The starting design was a 92-residue minibinder with a pair of strands and three helices, modelled against a RuvC-like resolvase from an unclassified Caudoviricetes virus.

Target sequence: MNLCQCKCRYLLAIDPGLATGLSMIDLINPDDPVVLWSKELSVEEFWEVSEHYISRNDIHVVIERFIITPETGKLTEAPWSLELIGHVKFLCWKYARVVDLQAPSQKDFASNEKLRAVNFWHVGGEGHANDSLRHAMIWIVEHNRKWTRKLLV

Starting binder sequence: FDFDDDDYYYFYDDESGKWYRVSKKKAKKYKKEYKKLKKKAKELLKDIAKADDDEEVDKDLDKYDNLKEEMAKKAGLPDVDAFFDLISVILN

Predicted complex (target, then binder):
Amino acid sequence: MNLCQCKCRYLLAIDPGLATGLSMIDLINPDDPVVLWSKELSVEEFWEVSEHYISRNDIHVVIERFIITPETGKLTEAPWSLELIGHVKFLCWKYARVVDLQAPSQKDFASNEKLRAVNFWHVGGEGHANDSLRHAMIWIVEHNRKWTRKLLV
Amino acid sequence: FDFDDDDYYYFYDDESGKWYRVSKKKAKKYKKEYKKLKKKAKELLKDIAKADDDEEVDKDLDKYDNLKEEMAKKAGLPDVDAFFDLISVILN
């Protein structure tokens, strides 16, 4: 599934939607991941900046999966999250970047308490930036199992 | 599949290229199993906090990984990612 050997310096975590959560994590010290920034972007803002980040040769991308159901076929237009995921997957293909998709239910394991315990916290907004940090947390735990000790508050 | 059958949940898995369905009766069972998984994950994290070395941490995390794989197998799904997709559909 994953083409990357998990040696990328940066992790870009994305909660796609009308208001997109976007977070950049520095992984240079794998035992101490650091949030460089976390923000919420409009669709237009995300389109303007996403290629800049994804074109980096030292970045790994994790993004929330959109689950396709028969109800999706009843929509007159694609949901914004589905369109944004397609955009991200295209860019990752174009630049040969690794992209991991995570089910929405995985966020249940990255509680607010755990986010705060490791300084994975965004103040303000509607919580989309924090949701992107939840996906980052789950990804990091799966790729650095020792980091999980820091999540016990 | 007859997508008009209200007794089922359906979702598409990009990786396998297949549609999956789960009866709503079974989905209720898997939702209960998911809650048990979350509880066991919390208990395993407590054990990890008490672990004296990395070998004990790895052993506890392997137990958690095996539990997730068991849940996917019981649900008839190809992997753990598909199990979490099912749970996402059920919870929404």
């Amino acid at each position: 599934m994953n083409l990357c050997q998990c040696k990328c310096r940066y992790l870009l975590a994305i909660d796609p939607g009308l208001a997109t959560g976007l977070s950049m994590i520095d992984l240079i010290n794998p035992d101490d991941p650091v949030v460089l920034w976390s923000k919420e972007l409009s669709v237009e803002e995300f389109w303007e900046v996403s290629e800049h980040y994804i074109s980096r040769n030292d970045i790994h991308v994790v993004i929330e999966r959109f689950i396709i159901t028969p109800e999706t076929g009843k929509l007159t237009e694609a949901p914004w999250s589905l369109e944004l995921i397609g955009h991200v997957k295209f860019l990752c293909w174009k630049y040969a970047r690794v992209v991991d998709l995570q089910a929405p239910s995985q966020k249940d394991f990255a509680s607010n308490e755990k986010l705060r315990a490791v300084n994975f916290w965004h103040v303000g907004g509607e919580g989309h930036a924090n949701d992107s940090l939840r996906h980052a947390m789950i990804w990091i735990v799966e790729h650095n199992r020792k980091w999980t000790r820091k999540l016990l508050v | 599949f007859d997508f008009d059958d209200d007794d089922y949940y359906y979702f598409y898995d990009d990786e396998s290229g297949k549609w999956y369905r789960v009866s709503k009766k079974k989905a209720k069972k898997y939702k209960k199993e998911y809650k048990k998984l979350k509880k066991k994950a919390k208990e395993l994290l407590k054990d990890i906090a008490k672990a004296d070395d990395d070998e004990e941490v790895d052993k506890d995390l392997d137990k958690y990984d095996n539990l997730k794989e068991e849940m996917a197998k019981k649900a008839g799904l190809p992997d753990v990612d598909a199990f979490f997709d099912l749970i996402s559909v059920i919870l929404n």

The binder's strands lay against target residues I67 to P70. Its first and third helices met the target's S105 to F109, while its acidic second helix faced the target's R145, K146 and R149. All structures and effects of substitutions described here came from computation, not measurement. Each candidate was made from, and compared with, the best design so far, called the parent sequence. Substitutions always refer to the binder.

## Candidate 1

D58F replaced a second-helix aspartate that grazed target R145. F84V replaced a third-helix phenylalanine that packed against target Q106 and F109 and hydrogen-bonded through its backbone to S105. Predicted affinity was lower, and the parent sequence was kept. The model could not place this binder reliably. Valine, short and β-branched, may have suited the helix poorly, although D58F could also have contributed.

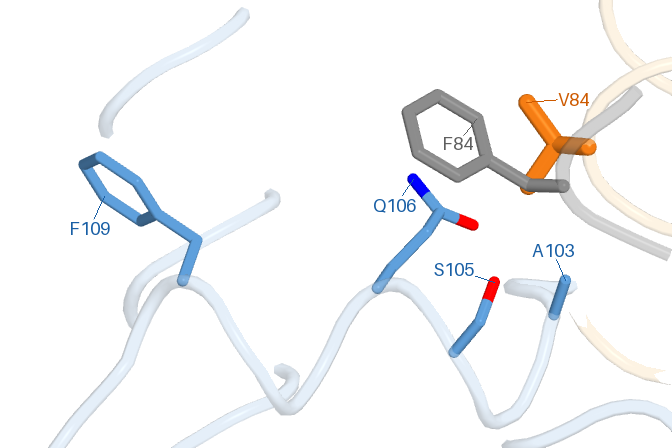
F84V beside target S105, Q106 and F109, with the old side chain gray, the new one orange and target residues blue. Each close-up shows one of several predicted models, with close polar atoms joined by dashes; only those that persist from model to model count as bonds in the text.

## Candidate 2

F84V was combined with Y10F, in the first strand against target P70, and K38R, in the first helix against target F109. The modelled interaction got much weaker, so all three were dropped. Again no dependable pose emerged. The shared F84V was the natural suspect, but it was never tested alone.

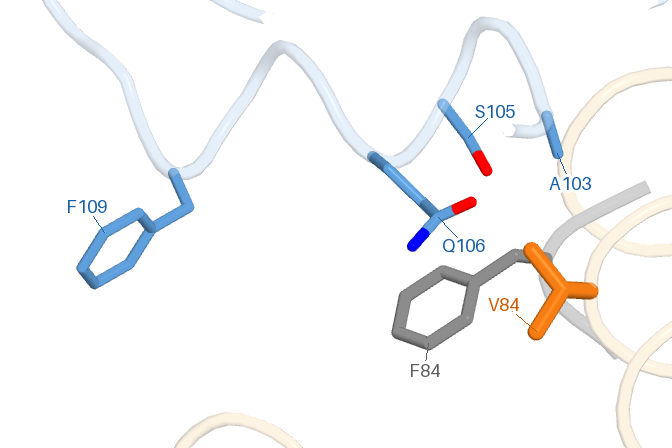
F84V with target A103, S105, Q106 and F109.

## Candidate 3

Y10Q, A41S, L45I and I87M changed residues touching target P70, F109, L152 and S105, respectively. Together they were predicted to boost binding, and this became the parent sequence. Q10, S41 and I45 kept their partners, while M87 only brushed S105. Elsewhere, binder D4 and D54 gained salt bridges to target K74 and R149, binder I48 met R149, and binder D14 lost target K89. A small shift in overall fit may explain the gain.

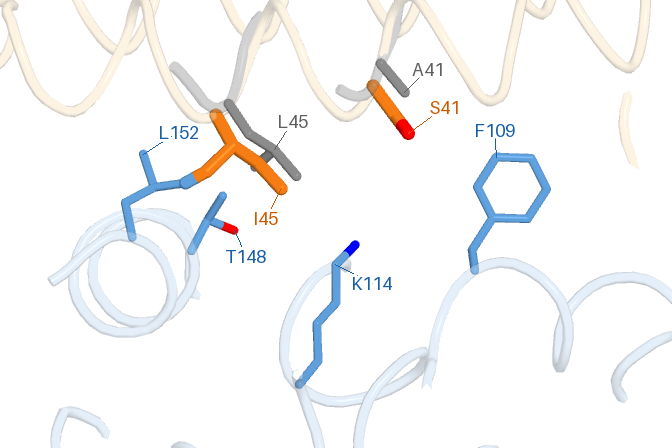
L45I and A41S with target F109, K114, T148 and L152.

## Candidate 4

Y12W altered a strand residue paired with target I68, and I48W a first-helix residue against target R149 and L152. In the third helix, D85M removed the partner of target R65, and S88L a serine hydrogen-bonded to target S105. The predicted effect was strongly negative, and none was retained. The binder's placement was too uncertain to interpret, but added bulk and lost polar groups plausibly disrupted several patches at once.

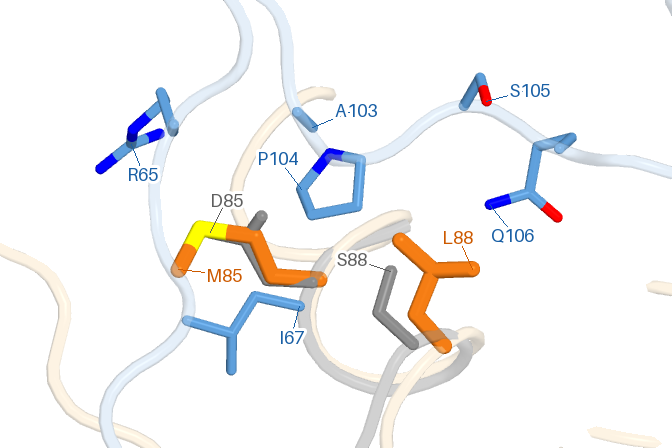
S88L and D85M near target R65, I67, P104 and S105.

## Candidate 5

I45W, F84L and V89Q replaced residues packed against target L152, Q106 and F109, and T69, respectively. This combination was predicted to destabilize the complex greatly and was discarded. W45 lay against target K114, V141 and L151 instead of L152, L84 lost F109, and Q89 stayed on T69. Binder Y34 also lost its hydrogen bond to target D108. Tryptophan may have been too large for position 45.

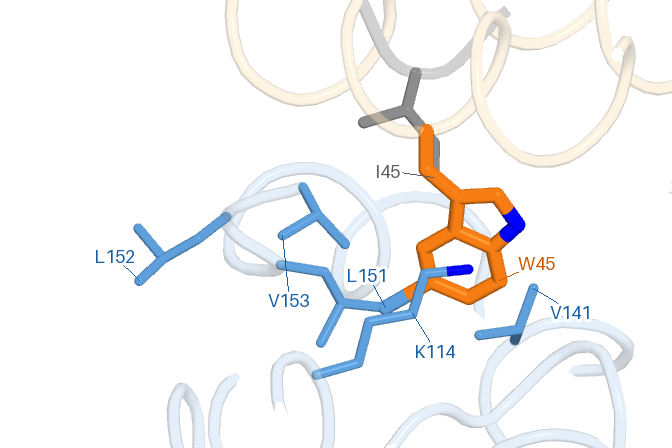
I45W among target K114, V141, L151 and L152.

## Candidate 6

F3Y changed a loop residue on target P70, Y12L the strand residue on target I68, and I45V the side chain on target L152. Predicted affinity was essentially unchanged, so the parent sequence stood. Y3 made no lasting contact, but V45 still reached L152, and L12 kept its packing and backbone hydrogen bond with I68. That bond needs no aromatic ring, which may explain the tolerance.

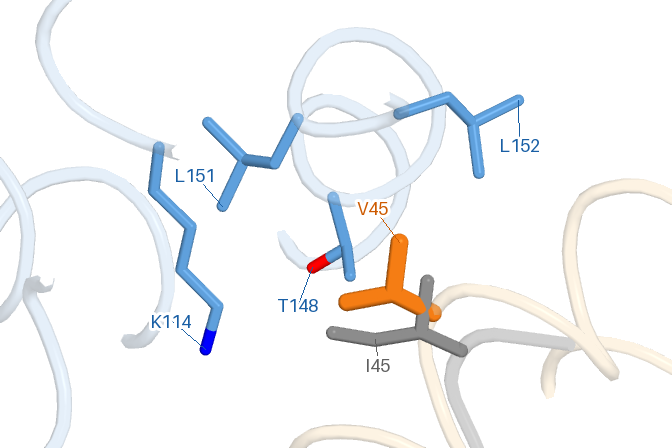
I45V with target K114, T148, L151 and L152.

## Candidate 7

W19Y replaced the second-strand tryptophan covering target I68 to P70. I45T, V57W and L61E changed helical residues against target L152, R149 and R145, respectively. The set was predicted to diminish binding and was not kept. W57 spread over target R145, T148 and R149, but Y19 lost steady contact, and T45 and E61 only skimmed the surface. Lost hydrophobic packing probably outweighed the additions.

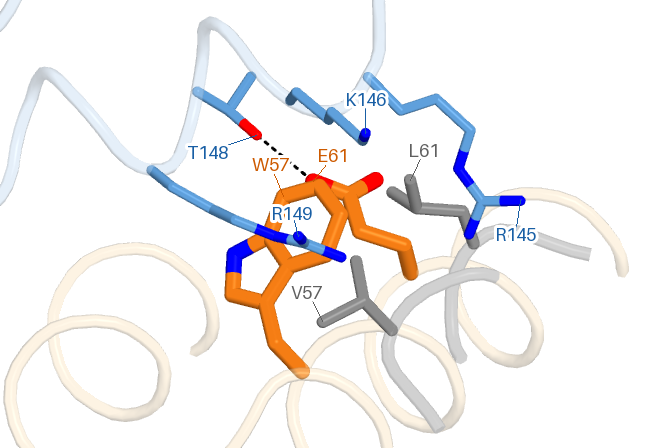
V57W and L61E facing target R145, K146, T148 and R149.

## Candidate 8

F3L changed the loop residue on target P70, and D14E lengthened a loop residue with no steady partner. The modelled interaction got stronger, and both entered the parent sequence. L3 still packed on P70, while E14 formed a salt bridge with target K89, perhaps through its longer reach. Binder I45 also gained target K114. Neither substitution was tested separately.

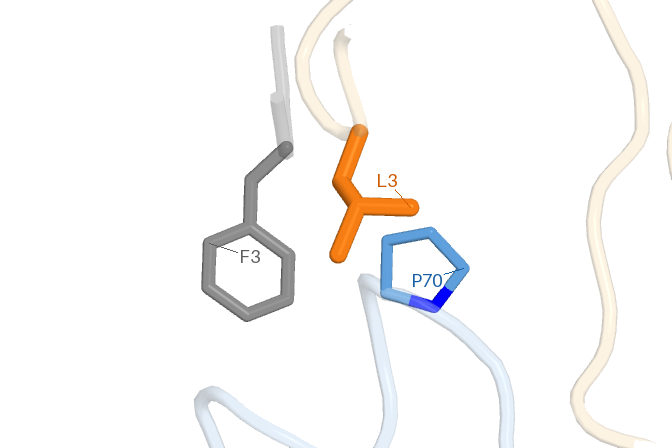
F3L beside target P70, with the old binder laid onto the new pose.

## Candidate 9

E33D, Y34F and I48V all lay in the first helix. E33 had no regular partner, Y34 hydrogen-bonded to target S105 and D108 and packed on F109, and I48 touched target T148 and R149. Predicted affinity was higher, and all three were carried forward. D33 remained free, F34 packed against S105, D108 and F109, and V48 added a backbone hydrogen bond to R149. Binder K38 now paired with D108, possibly compensating for the missing hydroxyl.

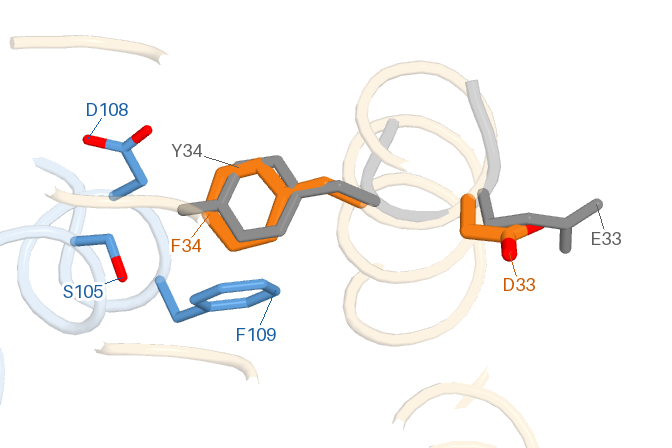
Y34F and E33D near target S105, D108 and F109.

## Candidate 10

D62Q and D65W removed second-helix aspartates that both formed salt bridges with target R145. The predicted effect was negative, leaving the parent sequence in place. Q62 found no steady partner, and W65 packed on target M1. Binder D58 paired with R145 instead, but apparently could not make up for the lost charge around this arginine.

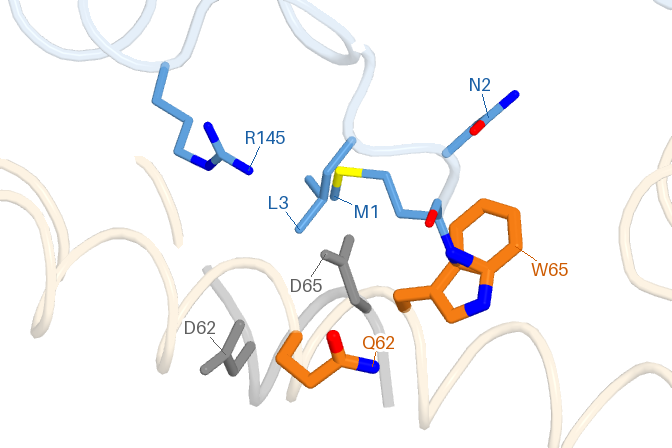
D65W and D62Q with target M1, N2, L3 and R145.

## Candidate 11

K38L replaced the lysine that paired with target D108 and packed on F109. K42D reversed the charge of an unengaged first-helix residue, and L61F enlarged a side chain on target R145. These substitutions were predicted to stabilize the complex, giving a new parent sequence. L38 packed on D108 and F109, D42 formed a salt bridge with target K114, and F61 covered target V141, R145 and T148. Better charge matching and broader packing may both have helped.

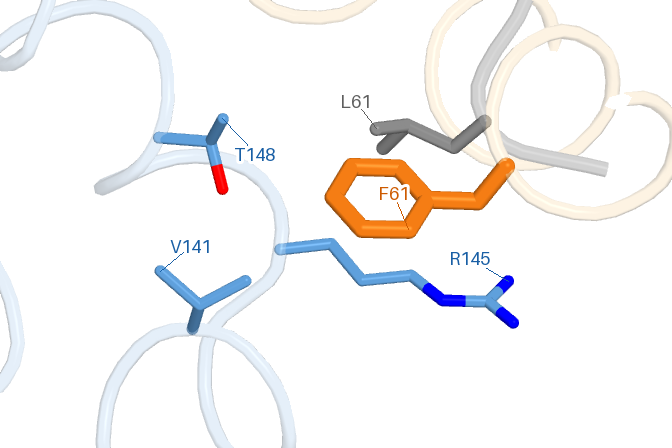
L61F against target V141, R145 and T148.

## Candidate 12

A49E changed a first-helix residue on target R149, D54K reversed the charge paired with target K146, and F84Y added a hydroxyl to the ring on target Q106 and F109. Predicted binding held level, and the parent sequence remained. E49 packed on R149 and L152, Y84 preserved the phenylalanine's contacts, and K54 had no partner. The salt bridge to K146 therefore seemed dispensable.

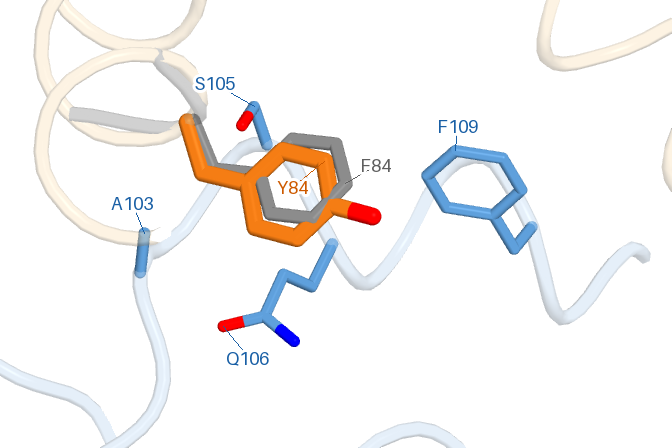
F84Y with target A103, S105, Q106 and F109.

## Candidate 13

Q10R and V48L changed residues on target P70 and R149, and N92R altered the free C-terminal residue. The predicted effect was neutral, so none was adopted. R10 stayed on P70, L48 added target T148, and R92 hydrogen-bonded to the backbone of target I67. Packing lost by binder L3, I45 and A49 may have offset these gains.

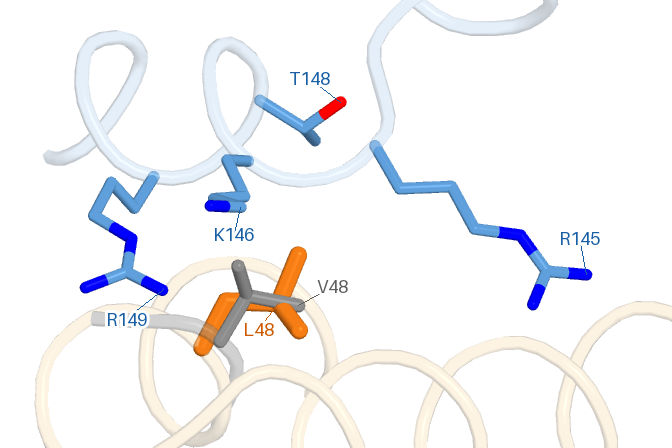
V48L near target R145, K146, T148 and R149.

## Candidate 14

I45T altered the residue nestled among target K114, T148, L151 and L152. K46V replaced a lysine grazing L152, and D54Q neutralized the partner of target K146. The modelled interaction stayed about as strong, and the parent sequence was unchanged. T45 kept its neighbors except K114, V46 packed on L152, and Q54 barely reached K146. Threonine's β-branched shape may have been an adequate stand-in for isoleucine.

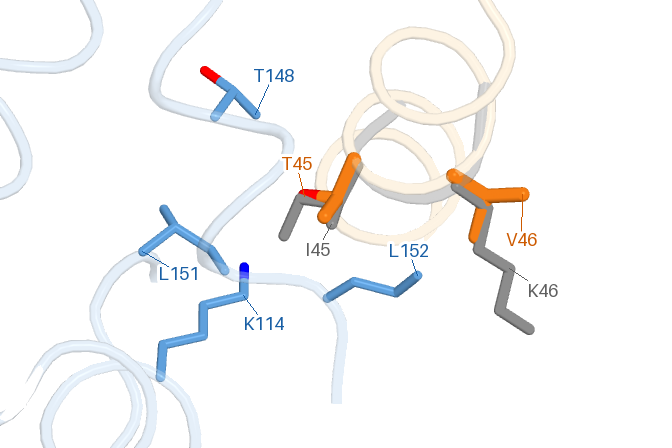
I45T and K46V with target K114, T148, L151 and L152.

## Candidate 15

E14Q changed a loop residue that by now only brushed target F66, I68 and K89. L38I altered the packing on target D108 and F109, and D62W removed a salt bridge to target R145. Predicted affinity was similar, and the parent sequence was retained. Q14 stayed peripheral, I38 kept both partners, and W62 made no lasting contact. Compared with candidate 10, this suggested that binder D65 mattered more than D62.

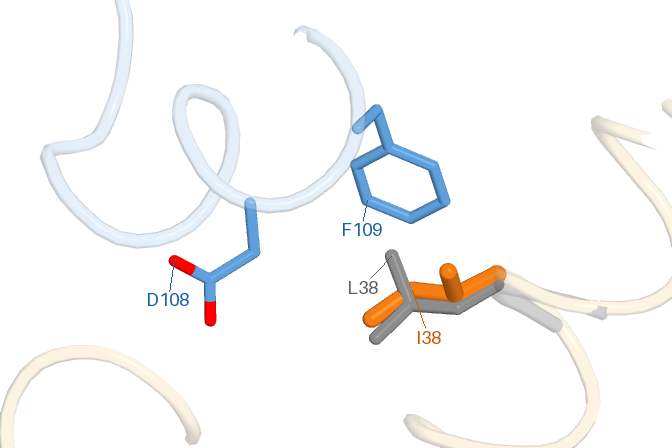
L38I against target D108 and F109.

## Candidate 16

D4F removed a loop salt bridge to target K74, E14Q again changed the residue near target K89, and F84L replaced the ring on target Q106 and F109. No real change in binding was predicted, and the set was not adopted. F4 had no partner and Q14 remained marginal. L84 lost F109 but kept Q106 and the backbone bond to S105. Leucine thus seemed sufficient here, making F84L a less likely explanation for candidate 5.

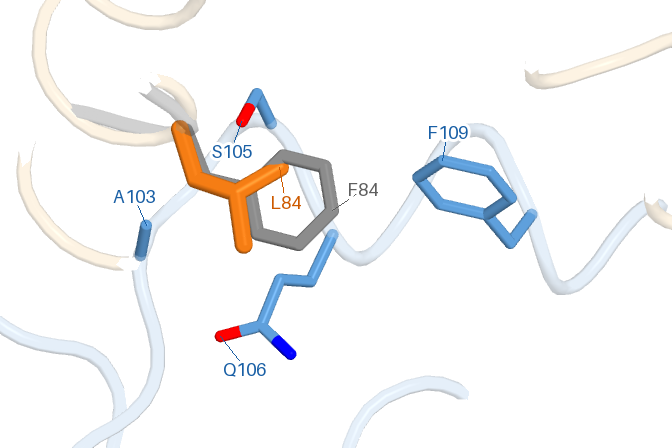
F84L with target A103, S105, Q106 and F109.

## Candidate 17

W19F shrank the ring over target I68 to P70, F61L reduced the side chain on target V141, R145 and T148, and D65L removed a salt bridge to R145. Predicted affinity was far lower, and the candidate was rejected. F19 lost I68, L61 touched only R145, and L65 had no steady partner. Weakening both the loop contact and the R145 patch probably compounded the cost.

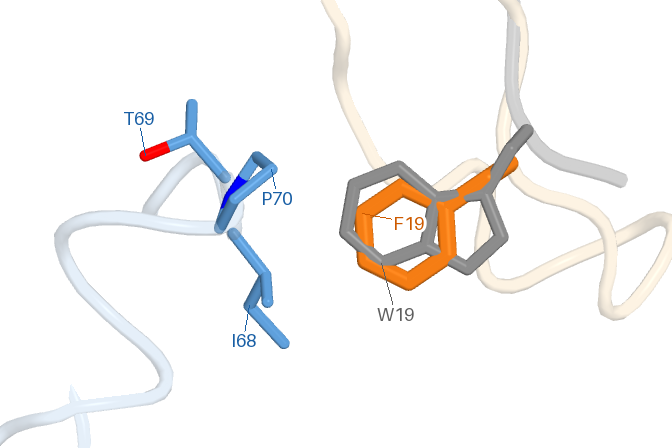
W19F over target I68, T69 and P70.

## What the predictions favor

The best design was candidate 11, which also carried the substitutions of candidates 3, 8 and 9. Its predicted affinity was far higher than that of the starting design, and its interface was modelled with confidence.

Final binder sequence: FDLDDDDYYQFYDEESGKWYRVSKKKAKKYKKDFKKLLKKSDELIKDVAKADDDEEVDKDFDKYDNLKEEMAKKAGLPDVDAFFDLMSVILN

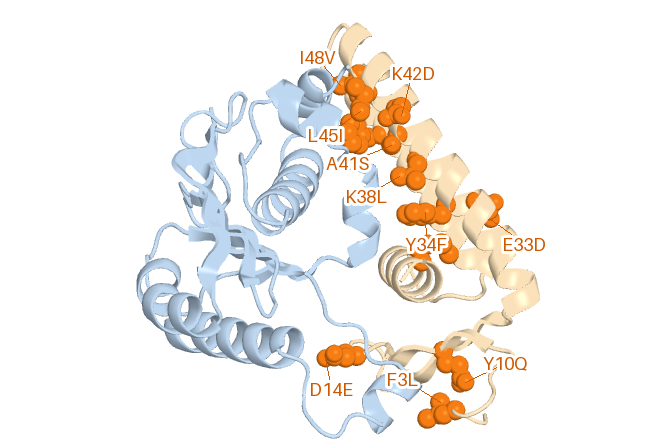
The final complex, with the target pale blue, the binder pale orange and side chains that differ from the start as orange spheres.

Because substitutions came in groups, these preferences are inferences. At the target's I67 to P70 loop, the predictions favored backbone pairing through binder position 12 and a tryptophan at 19. Around target S105 to F109, they favored hydrophobic side chains at binder positions 34 and 38, and phenylalanine, tyrosine or leucine at 84. Binder D85 and S88, the polar partners of target R65 and S105, were retained.

Near the target's C-terminus, the predictions favored modest aliphatic residues at binder positions 45 and 48, phenylalanine at 61, and aspartates at 42 and 65 facing target K114 and R145. Charges at binder positions 4, 14, 54 and 62 appeared replaceable. The changes to avoid, each seen only in candidates with lower predicted affinity, were valine at 84, tryptophan at 45 or 48, a smaller ring at 19, and loss of the acid at 65.